Side-chain changes in a minibinder for a VapC family toxin

The target is a VapC family toxin of a type II toxin-antitoxin system, from a Chloroflexota bacterium.

Target sequence: MTAYIDSSAILAIEFREDGYQGVLDRIGEHEDIVASNLVEAEIRAATAREQRTFNQPLHSNITWIYTNRPLTNEFDRVLRVGYLRGADLWHVAVALYASPDPSQISFITLDTRQRNVARELGFQT

Starting binder sequence: DEVLERVLPKLLRQKKRIIEDFKEEMETGESEEGLNKEEITEDFIIKMTNLIKLINFILALMASQ

Co-folded model of the target and the binder:
């Protein structure tokens, strides 16, 4: 099974923030991890803010999803379930883009609102 | 880190299982999914590629401690 990993979850495991152990256990149950290329921007910004070195080897081992069209339909589908602000909305929309059947993919996040929306869409959470 | 020490061995066992299944499927010509030998080989390569990336992700995280 494939796991889409949100930036909040990646930050938690890189910085050992609350909930990181559960994220690692979830990752260990999957065969593949994927993320939006927005994750790199978010992690590089957070890493720079904390004056830490970007973990290039870690990020080299994420399979990146690149979108080739606007995600208007995915945004509409997500927002019919619940409100998410910009980047949180983007991550769920990309996960829908990557797997139109959410039951085939896990959505790994530490954001409770984002997780609830993903669950309502049918993702494994 | 205790969780990393538990996750890595789990992934290494998965790696062994994928290799053993591939060897058995190639020797018998039988696949649980009904694949021919070319498809068995392609499936193995995909599974191993993804698993090696996941193992390297965990190793990179361990090295950053």
């Amino acid at each position: 099974m494939t796991a889409y990993i949100d930036s909040s979850a990646i930050l938690a495991i890189e910085f050992r923030e609350d909930g990181y152990q559960g994220v690692l256990d979830r990752i260990g149950e999957h065969e593949d991890i994927v993320a939006s290329n927005l994750v790199e921007a978010e992690i590089r910004a957070a890493t720079a803010r904390e004056q830490r070195t970007f973990n290039q080897p870690l990020h080299s081992n994420i399979t990146w999803i690149y979108t080739n069209r606007p995600l208007t339909n995915e945004f509409d589908r997500v927002l019919r379930v619940g409100y998410l602000r910009g980047a949180d909305l983007w991550h769920v929309a990309v996960a829908l883009y990557a797997s139109p059947d959410p039951s085939q993919i896990s959505f790994i996040t530490l954001d409770t609102r984002q997780r609830n929306v993903a669950r309502e869409l049918g993702f494994q959470t | 880190d205790e969780v990393l020490e538990r996750v890595l061995p789990k992934l290494l066992r998965q790696k062994k299982r994928i290799i053993e299944d591939f060897k058995e499927e190639m020797e018998t010509g039988e696949s649980e999914e009904g694949l021919n030998k070319e498809e068995i080989t392609e499936d193995f390569i995909i599974k191993m590629t993804n698993l090696i990336k996941l193992i390297n992700f965990i190793l990179a995280l361990m090295a950053s401690q």

All structures here are predictions, and every binding outcome rests on scoring their interfaces, not on measurement.

The first round pairs Arg6→Ile in the binder's first helix with Asn56→His in its second, and the variant ranks worse than the starting design. Arg6 forms a salt bridge with the target's Asp25, whereas Asn56 only grazes the target's Asn61. The variant cannot be placed reliably on the target. Isoleucine cannot pair with a carboxylate, which suggests a cause, but the two mutations are not tested separately. Neither is kept.

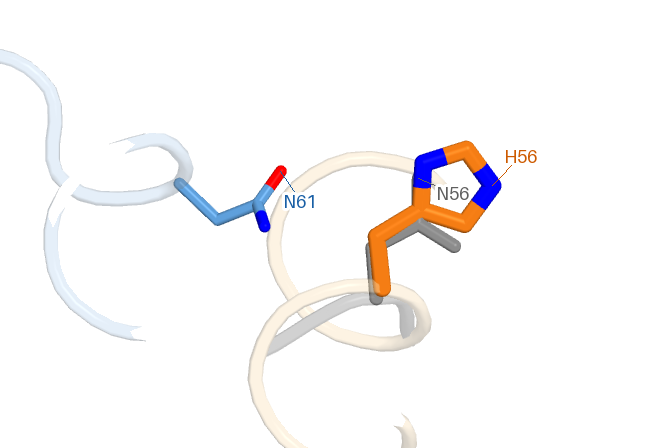
Asn56→His near the target's Asn61, with the variant laid onto the earlier pose, the old side chain in gray, the new one in orange and target residues in blue. Only one of the repeated predictions is pictured each time, with dashes for its possible hydrogen bonds; the text follows the consensus of the predictions, so the two can differ.

Leu11→Phe, in the first helix, is expected to reduce affinity sharply. Leu11 rests against the target's Gly28, and with phenylalanine the binding mode becomes uncertain. Glycine lets a neighbor approach the backbone closely, and a rigid ring may not fit where leucine does. Leucine stays.

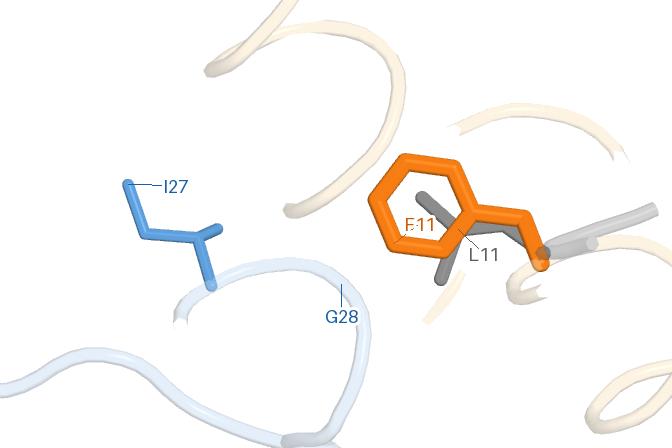
Leu11→Phe beside the target's Ile27 and Gly28.

Gln14→Met, one turn further along, is far inferior by the score. Gln14 makes only marginal contact with the target's Glu31, yet the methionine variant has no dependable pose. So slight a contact does not explain the result. The starting design remains the running best.

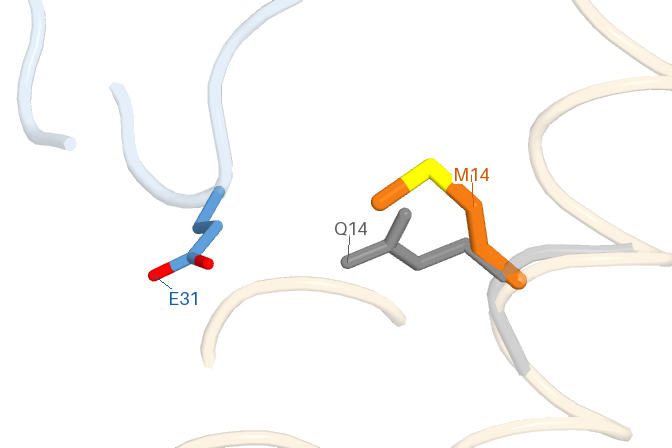
Gln14→Met near the target's Glu31, with the variant overlaid on the earlier pose.

With Ala60→Glu, in the second helix, the binder ranks much worse, and the mutation is dropped. Ala60 sits against the target's Pro57 and Leu58, while the variant finds no convincing placement. Both partners are nonpolar, so a longer, charged side chain probably meets crowding and poor solvation there.

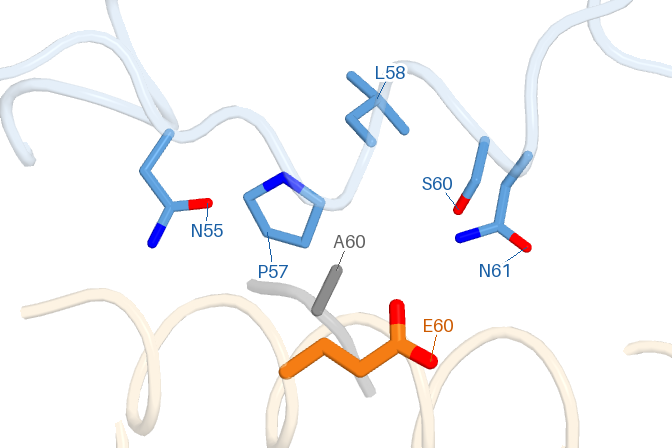
Ala60→Glu among the target's Asn55, Pro57, Leu58, Ser60 and Asn61.

The next round combines Val3→Thr with Gln14→Met, and the pair is expected to enhance affinity. Thr3 lies against the target's Gln21 and Leu24, as valine does, keeping the branched shape while adding a hydroxyl. Met14 now reaches along the target's Glu29, His30 and Glu31. The binder also gains contacts from Val7 to the target's Leu24 and from Leu51 and Leu54 to its Glu31, although Lys53 loses its packing on the target's Asn61 and Phe57 on its Ile33.

Since Met14 alone fares badly, Thr3 makes the difference in this background, for reasons its unchanged partners do not reveal. Threonine is not tested alone, so the share owed to methionine is unknown. Both mutations enter the running best.

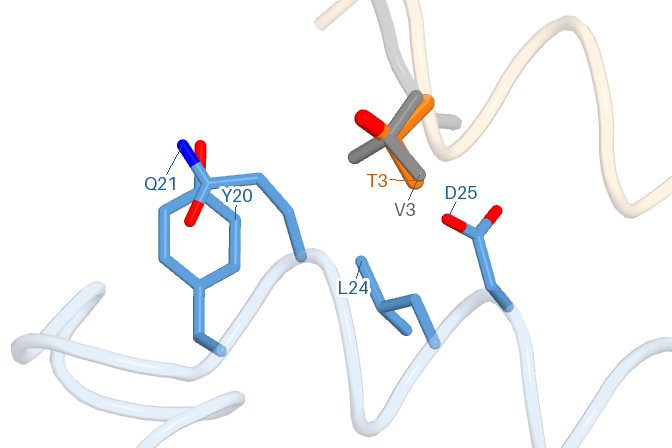
Val3→Thr beside the target's Tyr20, Gln21, Leu24 and Asp25.

Lys53→Trp, in the second helix, ranks far below the running best and is discarded. At this stage Lys53 only brushes the target's Asn61, Ile62 and Thr63, and the tryptophan variant cannot be docked with confidence. A slender, flexible side chain ending in an amine may suit this partly polar spot better than a broad ring system.

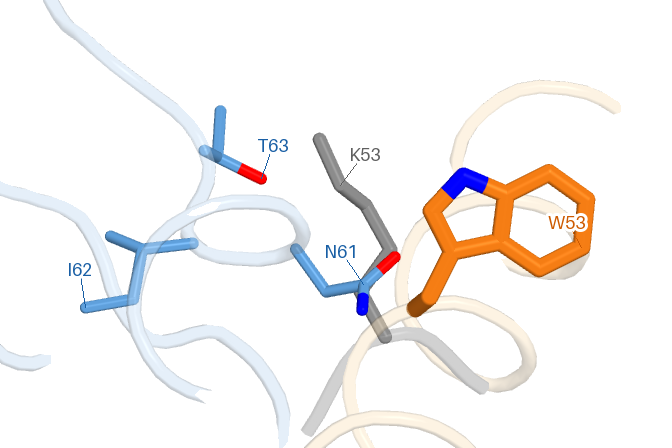
Lys53→Trp near the target's Asn61, Ile62 and Thr63.

Thr3→Ile is expected to reduce affinity greatly. The packing of Thr3 against the target's Gln21 and Leu24 gives way to an unresolved binding mode. Valine and threonine both support a bound pose, and isoleucine is one carbon larger than valine, so size is a likelier objection than nonpolar character. Threonine is retained.

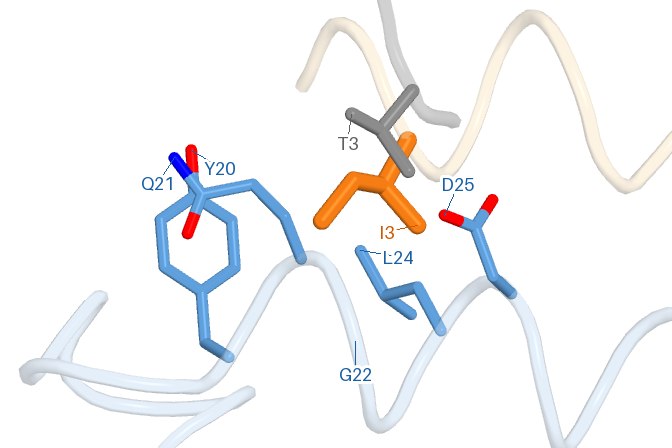
Thr3→Ile, overlaid on the earlier pose, by the target's Tyr20, Gln21, Leu24 and Asp25.

Pro9→Gly, within the first helix, is far superior by the score and joins the running best. Neither residue makes a lasting contact with the target. Elsewhere, the binder's Lys53 regains the target's Asn61 and Phe57 regains its Ile33, while Met14 leaves the target's Glu29 and Asn56 leaves its Asn61. The effect appears indirect. Proline lacks the amide hydrogen needed for helical hydrogen bonding and tends to bend a helix, so its removal may let both helices settle better on the target.

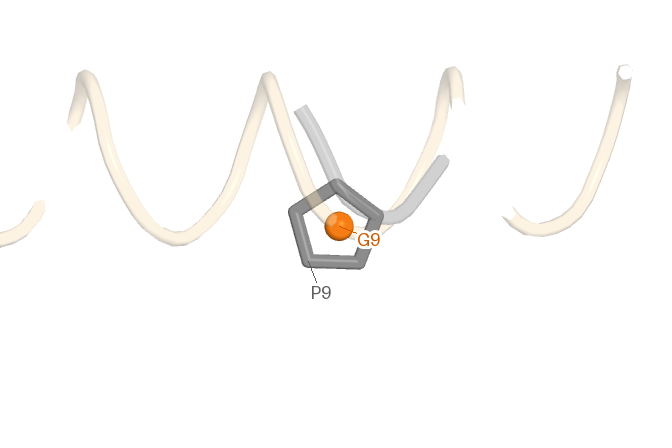
Pro9→Gly, with no target residue near enough to be drawn.

After Lys47→Arg, in the second helix, the design ranks better. Lys47 scarcely meets the target's Glu31, but Arg47 forms a salt bridge with it, and the binder's Ile18 comes to rest against the same glutamate. The charge is unchanged, so the gain plausibly comes from arginine's longer reach and its guanidinium group, which is well shaped to engage a carboxylate. Arg47 is carried forward.

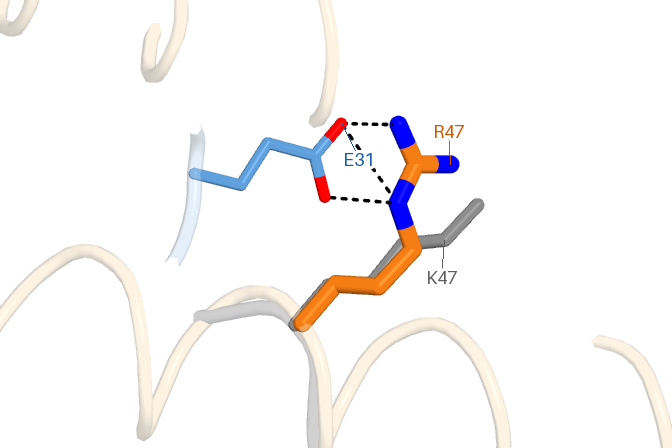
Lys47→Arg beside the target's Glu31.

Ala60→Phe is markedly inferior by the score. The ring keeps alanine's contacts with the target's Pro57 and Leu58 and adds its Asn55. However, the binder's Asp1 loses a salt bridge to the target's Arg16, Leu51 its packing on the target's Glu31, and Phe57 its packing on the target's Ile13. The extra bulk seems to shift the binder as a whole. Together with the glutamate result, this suggests a need for a small residue, and alanine stays.

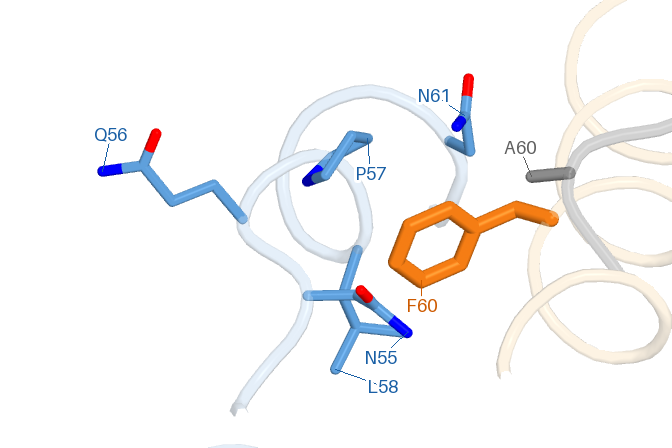
Ala60→Phe among the target's Asn55, Gln56, Pro57, Leu58 and Asn61.

Arg47→Gly is expected to reduce affinity. The salt bridge to the target's Glu31 disappears, and glycine offers no steady contact in its place. As in the comparison with lysine, the design with the ion pair comes out ahead, though glycine may also loosen the helix. The running best keeps arginine.

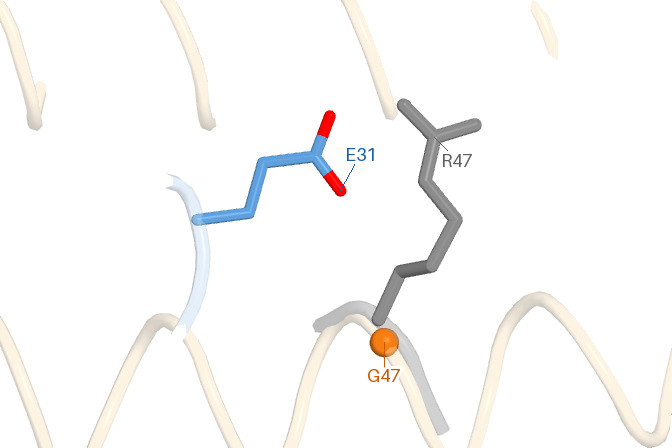
Arg47→Gly near the target's Glu31.

Val7→Ile and Leu54→Phe, one in each helix, together rank far worse. Val7 packs against the target's Leu24, and Leu54 against its Ile27, Glu31 and Ile33. The double variant has no trustworthy pose. Both mutations enlarge side chains already in contact, so overcrowding is plausible, but it cannot be pinned on either. Both are set aside.

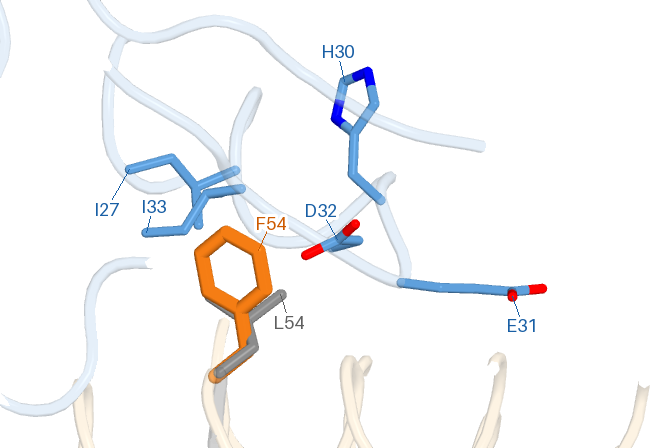
Leu54→Phe, overlaid on the earlier pose, among the target's Ile27, His30, Glu31, Asp32 and Ile33.

Leu54→Ser with Asn56→Leu, both in the second helix, is expected to reduce affinity substantially. Ser54 trades leucine's packing for a hydrogen bond to the backbone of the target's Glu31, and Leu56 makes fuller contact with the target's Asn61 than asparagine does. The binder's Phe57 gains the target's Ile27 but loses its Ile13, and Leu51 no longer packs against the target's Glu31. Lost nonpolar cover at position 54 is a reasonable suspect, although Leu56 may contribute. Neither is adopted.

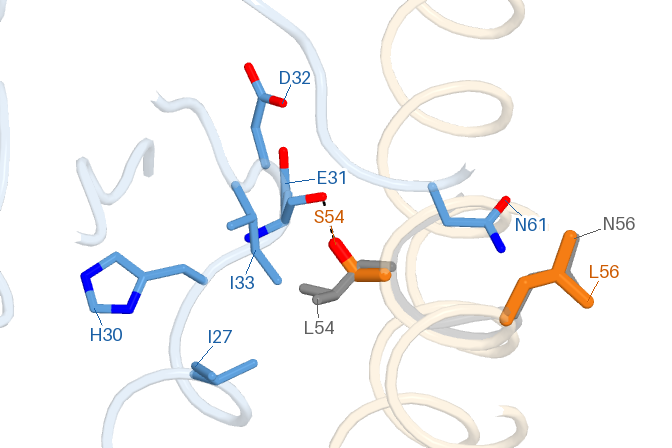
Leu54→Ser and Asn56→Leu with the target's Ile27, His30, Glu31, Asp32, Ile33 and Asn61.

Leu54→His, made alone, is also far inferior by the score. Histidine still packs against the target's Ile27 and Ile33, and it hydrogen-bonds to the backbone of the target's Ile27, His30 and Glu31. The binder's Met14 and Asn56 recover contacts with the target's Glu29 and Asn61, respectively, but Leu51 loses its backbone hydrogen bond to the target's Glu31. The new polar bonds may not repay the cost of burying a polar ring and disturbing that backbone pairing. Leucine, nonpolar and of moderate size, is kept.

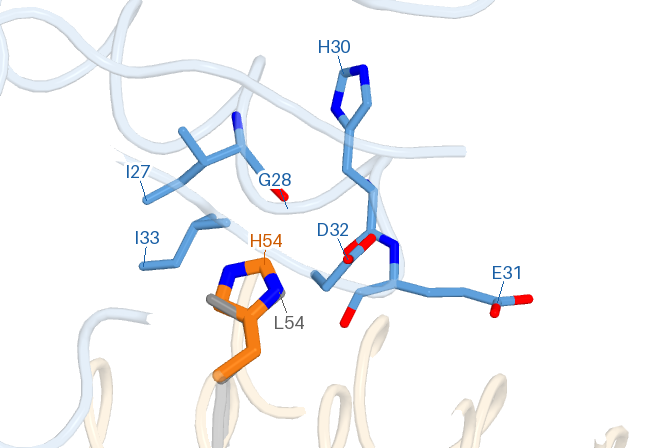
Leu54→His among the target's Ile27, Gly28, His30, Glu31, Asp32 and Ile33.

Leu61→Gln, toward the end of the second helix, ranks much worse. Leu61 lies against the target's Ile13 and Leu58, and with glutamine no well-defined complex emerges. The two side chains are similar in size, so the likely problem is an amide among hydrocarbon groups that cannot satisfy its hydrogen bonds. Leucine remains.

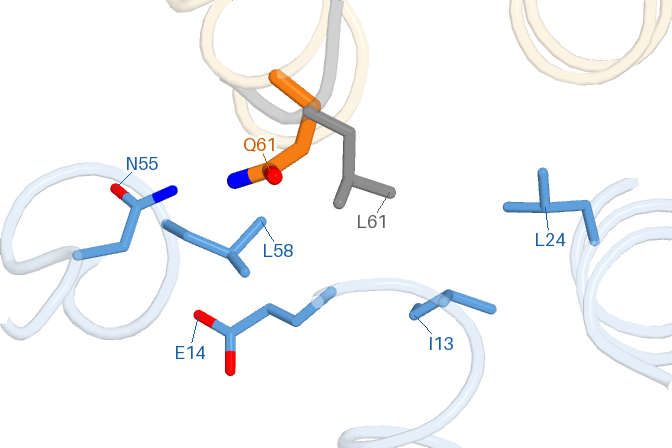
Leu61→Gln, overlaid on the earlier pose, near the target's Ile13, Glu14, Leu24, Asn55 and Leu58.

Ile18→Met, in the first helix, leaves the ranking about level. Either side chain packs against the target's Glu31, so this contact appears to accept both a branched and an unbranched nonpolar residue. The running best keeps isoleucine.

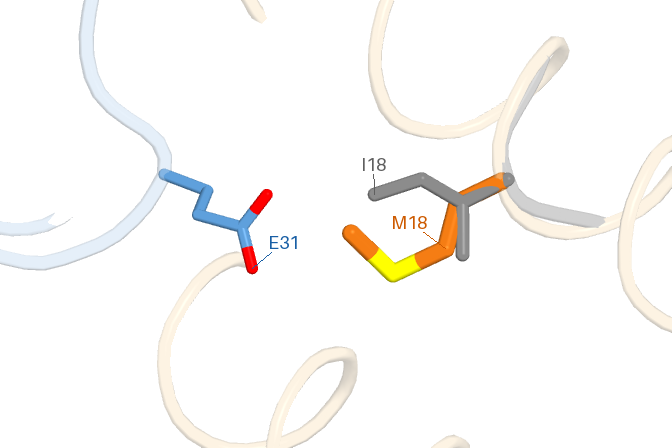
Ile18→Met beside the target's Glu31.

Arg47→Lys together with Leu51→Phe, both in the second helix, is inferior by the score. Lys47 fails to hold the salt bridge with the target's Glu31. Phe51 still packs against that glutamate but lacks the backbone hydrogen bond that Leu51 makes to it, and the binder's Leu54 loses the target's Ile27. Undoing the earlier arginine gain could account for the decline, so the effect of phenylalanine is uncertain. Neither mutation is kept.

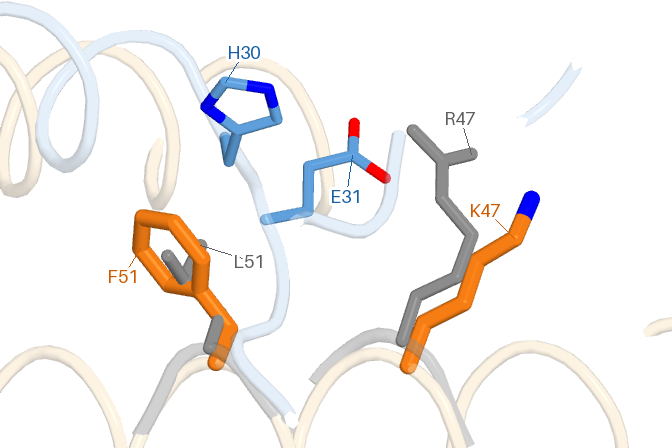
Leu51→Phe and Arg47→Lys near the target's His30 and Glu31.

Leu11→Asp is expected to reduce affinity severely and is not retained. The contact of Leu11 with the target's Gly28 is replaced by no reliable pose at all. A carboxylate would probably be poorly solvated against this stretch of backbone, which is also flanked by the target's acidic Asp25, Glu29 and Glu31. Neither a charged residue nor an aromatic one stands in for leucine.

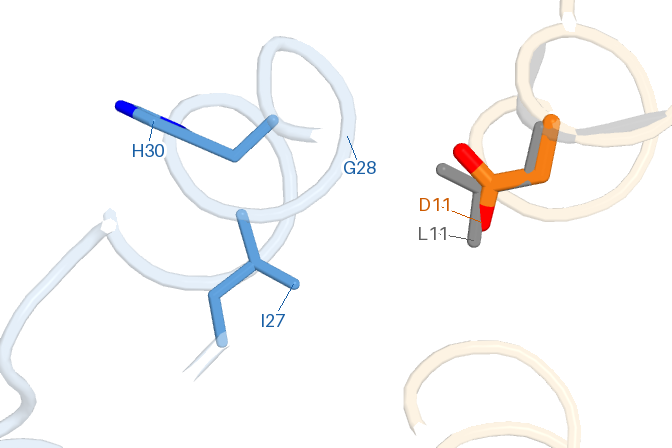
Leu11→Asp, overlaid on the earlier pose, by the target's Ile27, Gly28 and His30.

The best design overall carries Val3→Thr, Pro9→Gly, Gln14→Met and Lys47→Arg. It ranks far better than the starting design, and its interface is predicted with confidence.

Final binder sequence: DETLERVLGKLLRMKKRIIEDFKEEMETGESEEGLNKEEITEDFIIRMTNLIKLINFILALMASQ

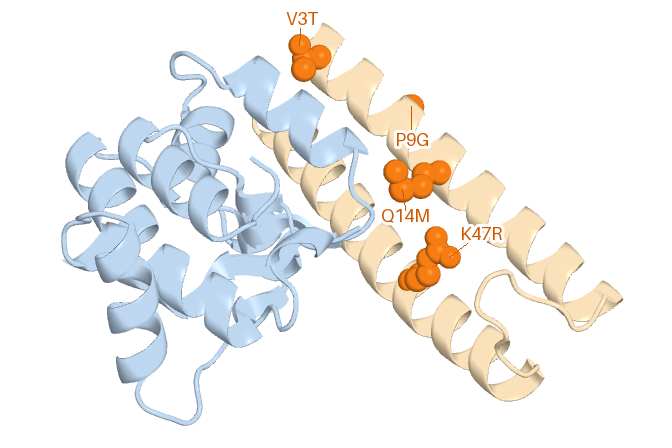
The whole final complex, with the target in pale blue, the binder in pale orange and the side chains that differ from the start as orange spheres.

Against this target, the predictions favor a closely fitted nonpolar center. On the binder's second helix, Leu54, Phe57 and Leu61 together cover the target's Ile13, Ile27, Ile33, Leu58 and Ile62, while position 60 does best with alanine against the target's Pro57 and Leu58. On the first helix, Thr3, Leu4 and Val7 gather around the target's Leu24, and position 11 prefers leucine over the target's Gly28. Glycine is strongly favored over proline at position 9, away from the interface.

The predictions also favor polar partners around that center. Arginine at binder position 47 pairs with the target's Glu31, which is further held by the binder's Leu51, Ile18 and Met14, the last favored only in company with Thr3. The binder's Asp1 and Arg6 form salt bridges with the target's Arg16 and Asp25, and its Asn50 and Lys53 hydrogen-bond to the target's Asp32 and Thr63, though most of these positions are not probed individually.

The changes to avoid, by these predictions, are added bulk at binder positions 3, 11, 53 and 60, and polar or charged groups at 11, 54, 60 and 61. An extra local contact or hydrogen bond is not favored when it comes at the expense of the fit elsewhere.